A minibinder at the cysteine loop of a CoA-binding protein

The only cysteine of the target, a CoA-binding domain-containing protein from Bacteroidota, lay in a loop between a strand and the last helix. Around it, a proline, a tyrosine, a leucine and a valine formed a largely nonpolar surface bordered by glutamates, a lysine and a threonine. A helical minibinder of 67 residues was varied against this site. All structures and effects on binding described here were estimated by computation, and experiments would be required to confirm them.

Target sequence: MGKTLIIGASSDTGRYSYLAAQELLAYGHEIELIGRKPDVIFGKKIETQKKDFEDIDTVTLYISDKFQPEYYKYVVSLNPRRVIFNPGTENPEFEELLIQNDIHVEEACTLVMLKTGQY

Starting binder sequence: RAKELVEIAERGGEDAPAAYIILAYEAKRGNVSEEVKRRLRRLYRRAKRERLWADKIFAKQIIGFFR

Here is the predicted structure of the unmutated complex.
């Protein structure tokens, strides 16, 4: 299957995006990482630029709505099957744009989906 | 216990997300009492009313496992 892109990735082990990266790998999913601060976690580079990744099935958002507008066109261009809005990242404007482009929208905690077999 | 976890979620604060995550696991396994289900539904209604977006997503997701 395709990869999961985490937008809002961090090397801070206290961040839920760090835990999501860890758990996604533990459940056998391939990941790509975009975040504000360059680093390497779990052998994957945290990209600070909007890299044109191939085969993105899922985008999971760990950035608040105010930081999302610069990602609207980028995420649509990746044409994922779905975008997950983790708790605190809800954005009706972005959700509407995604729906208009036939991209599935989920408001859910990625960690809950993984731990309950719903990912 | 699930009752203790829902009390943590009701209080809010830094521990609430972790409590919600564990509650979701317990709910999927069927390990939540009718009291806990009622309290989570109440939390969901409160989160919607008060526009507590994080609590809304967590509670809705957990309620989705109820039978």
């Amino acid at each position: 299957m395709g990869k999961t892109l985490i937008i809002g990735a961090s090397s801070d082990t206290g961040r839920y995006s760090y835990l999501a990266a860890q758990e996604l790998l533990a459940y056998g999913h391939e990941i790509e990482l975009i975040g504000r601060k360059p680093d390497v976690i779990f052998g994957k580079k945290i990209e600070t630029q909007k890299k044109d990744f191939e085969d993105i099935d899922t985008v999971t958002l760990y950035i608040s709505d105010k930081f999302q507008p610069e990602y609207y066109k980028y995420v649509v261009s990746l044409n994922p099957r779905r975008v997950i809005f983790n708790p605190g990242t809800e954005n009706p404007e972005f959700e509407e744009l995604l729906i208009q482009n036939d991209i599935h929208v989920e408001e859910a905690c990625t960690l809950v989906m993984l731990k309950t077999g719903q990912y | 216990r699930a009752k203790e976890l829902v009390e943590i979620a009701e209080r809010g604060g830094e521990d609430a997300p972790a409590a919600y995550i564990i509650l979701a696991y317990e709910a999927k396994r069927g390990n939540v009492s009718e009291e806990v289900k009622r309290r989570l539904r109440r939390l969901y209604r409160r989160a919607k009313r008060e526009r507590l977006w994080a609590d809304k997503i967590f509670a809705k997701q957990i309620i989705g496992f109820f039978r």

In the starting model, two binder helices faced the target. Helix 2 placed Pro17, Ile21, Ala24 and Lys28 along a surface running from target Tyr16 past Val112 to Thr116. Helix 4 presented Trp53, Ala54, Ile57, Phe58, Gln61 and Phe65, which together reached from target Pro87 and Glu90, across Cys109, to Gln118. Each trial was compared with the reference, meaning the best design up to that point.

1. Substitution of binder glutamine 61 to valine had a strongly negative predicted effect. From helix 4, the glutamine had rested against target Ala108, Cys109 and Val112 and formed a hydrogen bond to the Cys109 backbone. The variant could not be placed reliably on the target. Valine is shorter, has no polar group and favors helices less, so it probably supplied neither the reach nor the hydrogen bond. The starting design remained the reference.

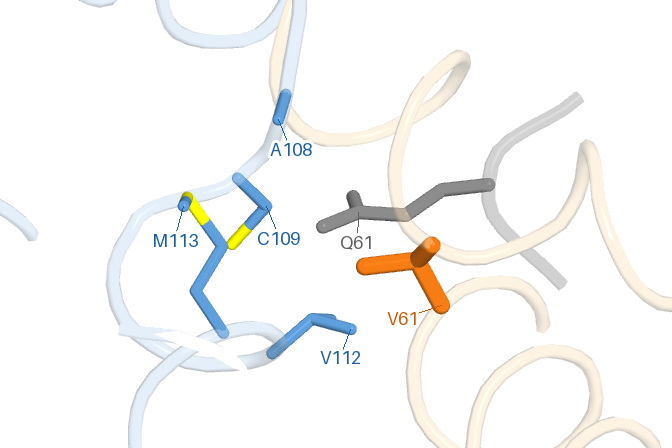
Glutamine 61 (old side chain, gray) to valine (new side chain, orange), overlaid on the reference pose, with target Ala108, Cys109, Val112 and Met113 in blue. Here and below, any dashes link polar atoms that lie close in one sampled model; some don't hold up in repeat predictions, and the text doesn't count them.

2. With binder tyrosine 25 changed to valine, the design outperformed the reference in silico by a wide margin. The tyrosine, in helix 2, had only grazed target Lys115 and Thr116, whereas the valine settled against Lys115. A compact nonpolar group may have fitted the hydrocarbon stem of that lysine better than a bulky ring did. The gain came even though binder Ile21 lost contact with target Tyr16, and the contacts alone hardly accounted for its size. Val25 was carried forward.

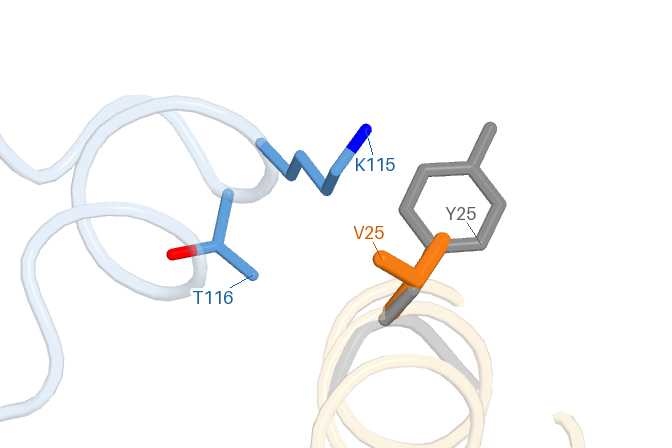
Tyrosine 25 to valine, beside target Lys115 and Thr116.

3. Changing binder glutamine 61 to leucine produced a large negative predicted effect, and the substitution was dropped. Leucine made only a glancing contact with target Cys109, in place of the glutamine's packing and backbone hydrogen bond. The binder also shifted, separating its Ile21 from target Cys109, its Trp53 from target Glu90 and its Ala54 from target Pro87. Since leucine is close to glutamine in size and well suited to a helix, the missing amide was a likely cause.

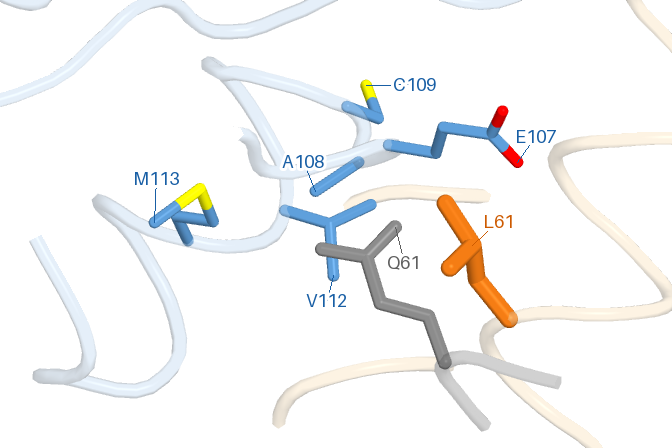
Glutamine 61 to leucine, with target Glu107, Ala108, Cys109, Val112 and Met113.

4. The variant taking binder glutamine 61 to tryptophan underperformed in silico and was not kept. The indole lay against target Pro87, Cys109 and Val112 but did not reproduce the hydrogen bond. In the altered pose, binder Glu14 formed a hydrogen bond to target Thr13, while binder Ile21 and Val25 reached target Tyr16 and Val112, respectively. Against this, binder Ile21, Ala24 and Lys28 lost their respective contacts with target Cys109, Val112 and Thr116. The new interactions appeared to compensate only in part.

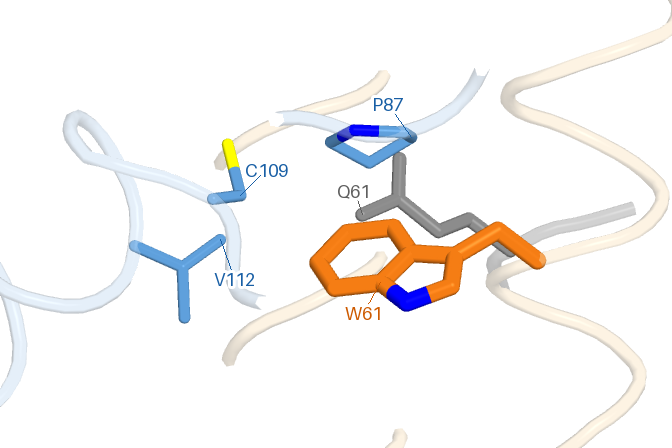
Glutamine 61 to tryptophan, with the reference binder overlaid on the new pose near target Pro87, Cys109 and Val112.

5. Three binder substitutions, valine 25 to glutamate, isoleucine 57 to methionine and phenylalanine 58 to tyrosine, together had a strongly negative predicted effect. The contacts changed too little to explain it well. Glu25 still met target Lys115, though without a salt bridge, Met57 kept the isoleucine's partners and added target Asn86, and Tyr58 stayed on target Pro87 and Cys109. Binder Trp53 lost target Glu90. A partly buried charge or the greater flexibility of methionine may have been costly, but the trial could not separate these possibilities, and the reference stood.

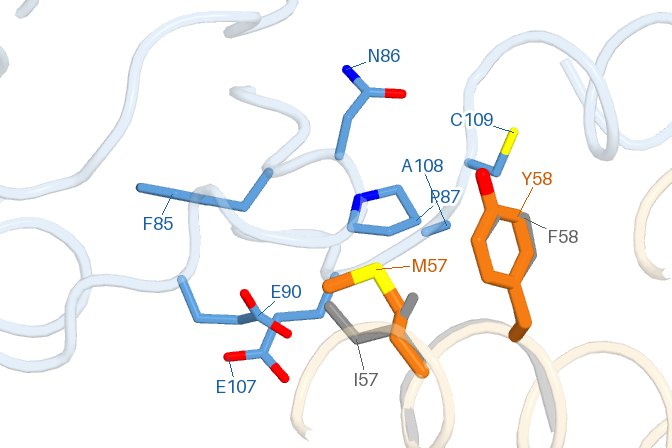
Isoleucine 57 to methionine and phenylalanine 58 to tyrosine, among target residues including Asn86, Pro87, Glu90, Glu107 and Cys109.

6. A binder combining isoleucine 21 to glutamate, phenylalanine 58 to tyrosine and glutamine 61 to tyrosine greatly underperformed the reference in silico. No dependable model of the complex emerged, and the variant was set aside. Ile21 had been nestled among target Cys109, Leu111, Val112 and Lys115, a mostly nonpolar setting in which a carboxylate would be expensive to strip of water. The amide at binder position 61 was removed as well, so either change could have contributed.

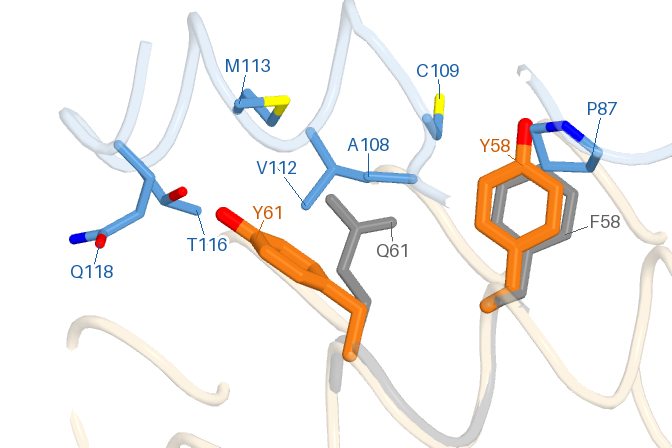
Glutamine 61 to tyrosine and phenylalanine 58 to tyrosine, superimposed on the reference pose near target Pro87, Ala108, Cys109 and Val112.

7. For binder proline 17 to tyrosine, valine 25 to tryptophan and lysine 28 to asparagine, the joint predicted effect was large and negative. These helix 2 positions had touched target Tyr16, Lys115 and Thr116, respectively, and the variant's placement was too uncertain to assign new contacts. A penalty for a large ring at position 25 would agree with trial 2, although the other substitutions could equally have been responsible. None was retained.

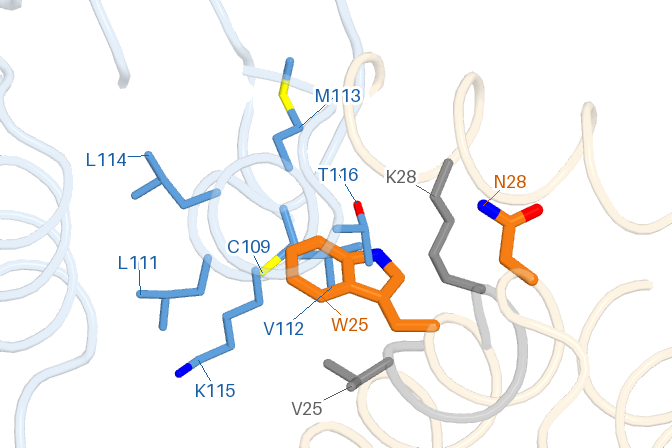
Valine 25 to tryptophan and lysine 28 to asparagine, overlaid on the reference pose beside target Leu111, Val112, Lys115 and Thr116.

8. Substitution of binder phenylalanine 65 to leucine had a positive predicted effect. Near the end of helix 4, the phenylalanine had contacted target Thr116 and Gln118, while the leucine touched Thr116 alone. No added contact therefore explained the improvement. Leucine may have fitted this fairly polar edge more easily, or its preference for helices may have steadied the end of the binder. Leu65 joined Val25 in the reference.

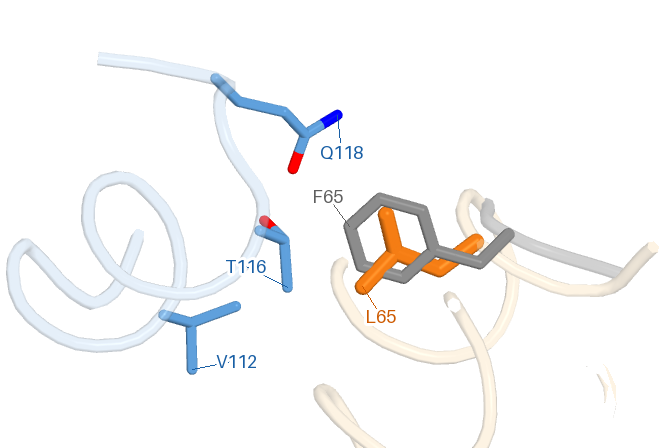
Phenylalanine 65 to leucine, with target Val112, Thr116 and Gln118.

9. A binder combining tryptophan 53 to glycine, lysine 56 to arginine and phenylalanine 58 to tyrosine outperformed the reference in silico. Lys56 had scarcely reached target Glu107, but Arg56 formed a salt bridge with it, a pairing to which the long side chain and broad guanidinium group are well suited. Gly53 gave up most of the tryptophan's contact with target Glu90, and Tyr58 preserved the ring's position against target Pro87 and Cys109. The salt bridge was a plausible source of the gain, but it was never tested alone. All three helix 4 substitutions were carried forward.

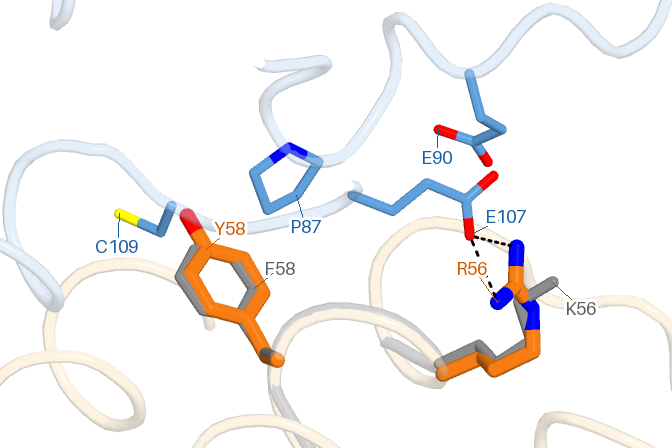
Phenylalanine 58 to tyrosine and lysine 56 to arginine, with target Pro87, Glu90, Glu107 and Cys109.

10. With binder glutamine 61 changed to lysine, the design underperformed heavily in silico, leaving the reference unchanged. The variant had no well-defined position on the target. Lysine is long and can donate hydrogen bonds, but it would bring a full charge into the space beside target Ala108, Cys109 and Val112. This suggested that the site favored a neutral amide, and that length and polarity were not enough.

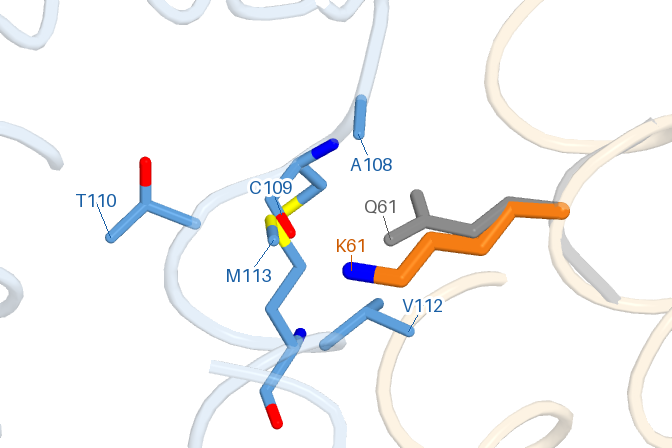
Glutamine 61 to lysine, superimposed on the reference pose with target Ala108, Cys109, Thr110, Val112 and Met113.

11. Changing binder proline 17 to methionine, alanine 24 to aspartate and tyrosine 58 to alanine gave a strongly negative predicted effect. The complex could not be modelled with confidence, and the set was discarded. Aspartate would have put a charge where Ala24 met target Val112, and alanine would have removed the ring covering target Pro87 and Cys109. Neither cost could be distinguished from that of replacing the proline next to target Tyr16.

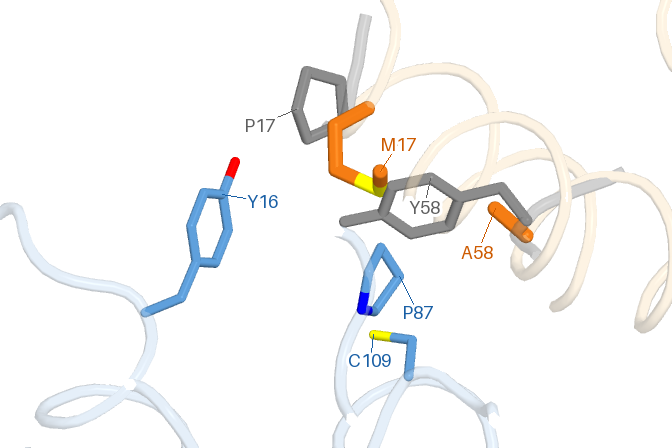
Proline 17 to methionine and tyrosine 58 to alanine, overlaid on the reference pose with target Tyr16, Pro87 and Cys109.

12. The predicted effect of binder leucine 40 to isoleucine was essentially neutral. This position lay in helix 3, and neither side chain made a lasting contact with the target. An exchange between similar nonpolar residues outside the interface presumably disturbed little, and the reference kept Leu40.

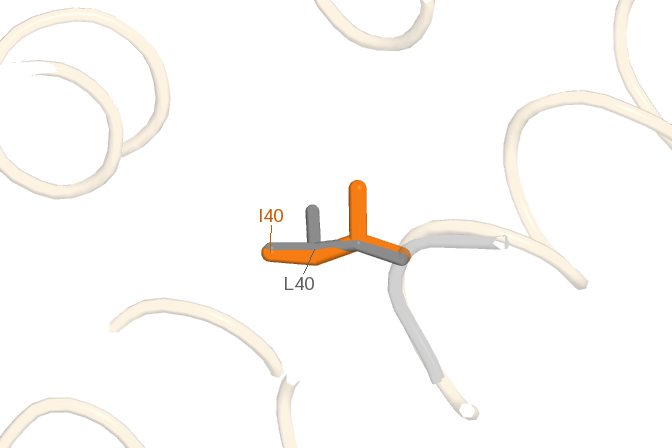
Leucine 40 to isoleucine, with no target residue near enough to be shown.

13. Taken together, binder alanine 24 to valine, alanine 54 to histidine and glutamine 61 to arginine underperformed the reference in silico by a wide margin. No trustworthy pose was obtained, and none of the three was adopted. The alanines had sat against target Val112 and Pro87, respectively, where larger groups might have held the helices away. However, replacing Gln61 alone had already caused losses of this size, so the trial said little about the room available at either alanine.

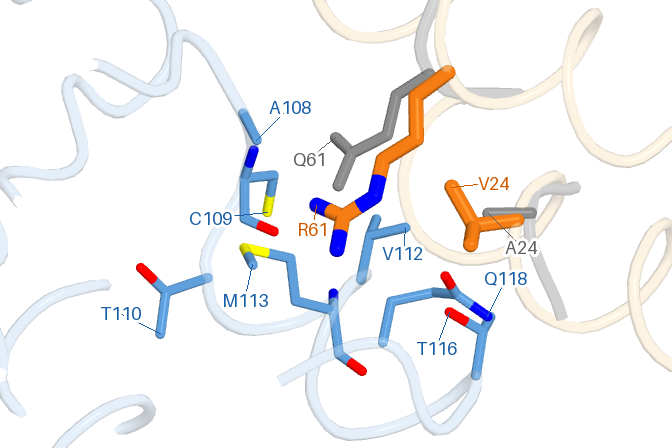
Glutamine 61 to arginine and alanine 24 to valine, superimposed on the reference pose near target Ala108, Cys109, Val112 and Thr116.

14. When binder isoleucine 21 was changed to leucine, lysine 28 to glycine and tyrosine 58 to glycine, the predicted effect was sharply negative. In the reference, which was retained, Ile21 again reached target Tyr16 as well as Cys109, Leu111, Val112 and Lys115. The variant's binding mode was unresolved. The glycines removed side chains that had met target Thr116, Pro87 and Cys109, and they may also have loosened both helices, so the milder leucine substitution could not be judged separately.

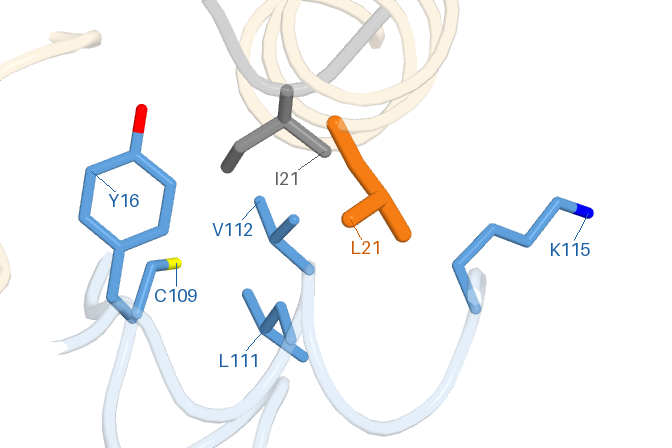
Isoleucine 21 to leucine, with target Tyr16, Cys109, Leu111, Val112 and Lys115.

15. The variant taking binder serine 33 to aspartate performed about as well as the reference in silico. Neither residue at this loop position engaged the target consistently, and the added charge was probably accommodated by solvent. Ser33 stayed in place.

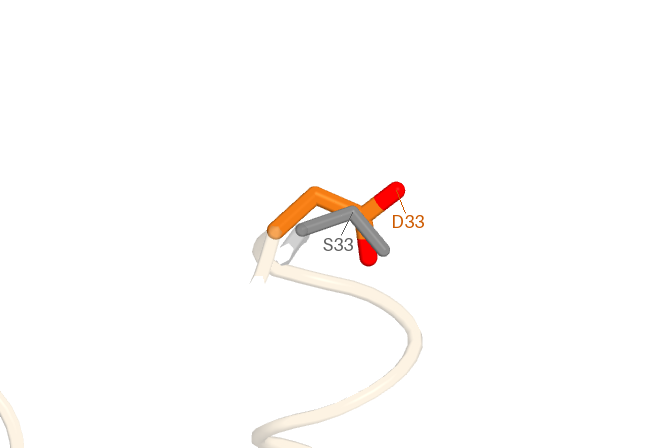
Serine 33 to aspartate, with no target residue close enough to appear.

16. Substitution of binder isoleucine 21 to methionine, glutamine 61 to tyrosine and leucine 65 to histidine had a large negative predicted effect. The variant lacked a credible placement on the target and was not kept. It had exchanged the branched side chain beside target Leu111 and Val112 for a flexible one, removed the amide bonded to target Cys109, and introduced a polar ring at the position facing target Thr116. The result agreed with every other replacement of Gln61, although it did not isolate that substitution.

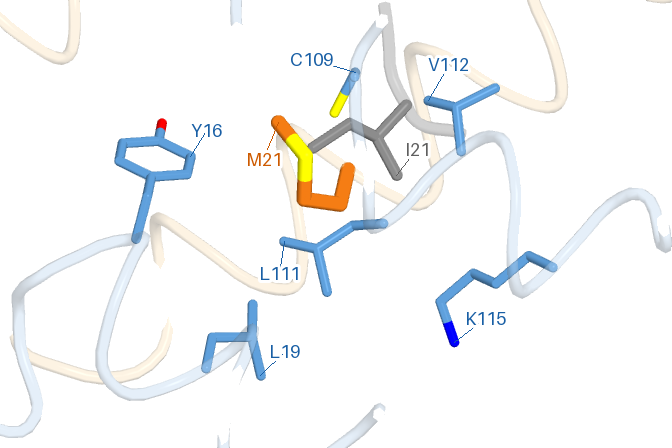
Isoleucine 21 to methionine, with target Tyr16, Leu19, Cys109, Leu111, Val112 and Lys115.

The best design overall was the reference established in trial 9. It carried tyrosine 25 to valine, tryptophan 53 to glycine, lysine 56 to arginine, phenylalanine 58 to tyrosine and phenylalanine 65 to leucine. It greatly outperformed the starting binder in silico, and its interface was predicted with confidence.

Final binder sequence: RAKELVEIAERGGEDAPAAYIILAVEAKRGNVSEEVKRRLRRLYRRAKRERLGADRIYAKQIIGLFR

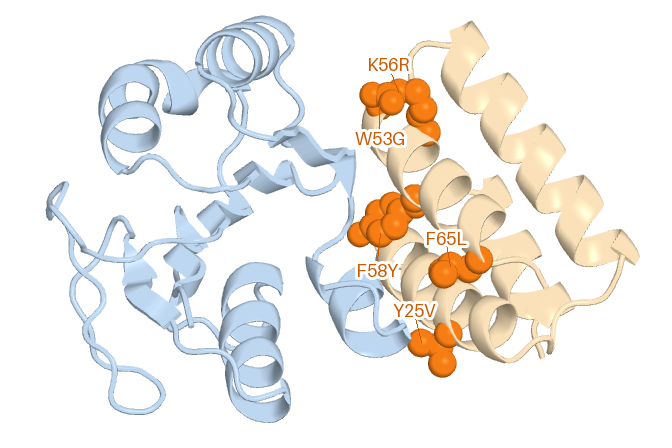
The whole final complex, with the target in pale blue, the binder in pale orange and the side chains that differ from the start as orange spheres.

The predictions most clearly favored glutamine at binder position 61, where a neutral amide could bond to the backbone of target Cys109 while the side chain lay against Ala108 and Val112. Aliphatic, aromatic and positively charged replacements all underperformed when tested singly. Around this position, the favored models had mostly nonpolar packing. Binder Ile21 occupied the patch around target Leu111 and Val112, binder Ile57 lay between target Pro87 and Ala108, and an aromatic ring at binder position 58 covered target Pro87 and Cys109. Binder Pro17, Ala24, Lys28 and Ala54 extended the interface to target Tyr16, Val112, Thr116 and Pro87, respectively. These surrounding positions were varied only in combination, so their individual requirements remained less certain.

At the margins, the predictions favored moderate aliphatic side chains over aromatic rings, with binder Val25 against target Lys115 and binder Leu65 against target Thr116. They also favored the combination in which binder Arg56 paired with target Glu107. They weighed against any loss of Gln61 and, more tentatively, against acidic residues at binder positions 21, 24 and 25 or removal of the ring at position 58.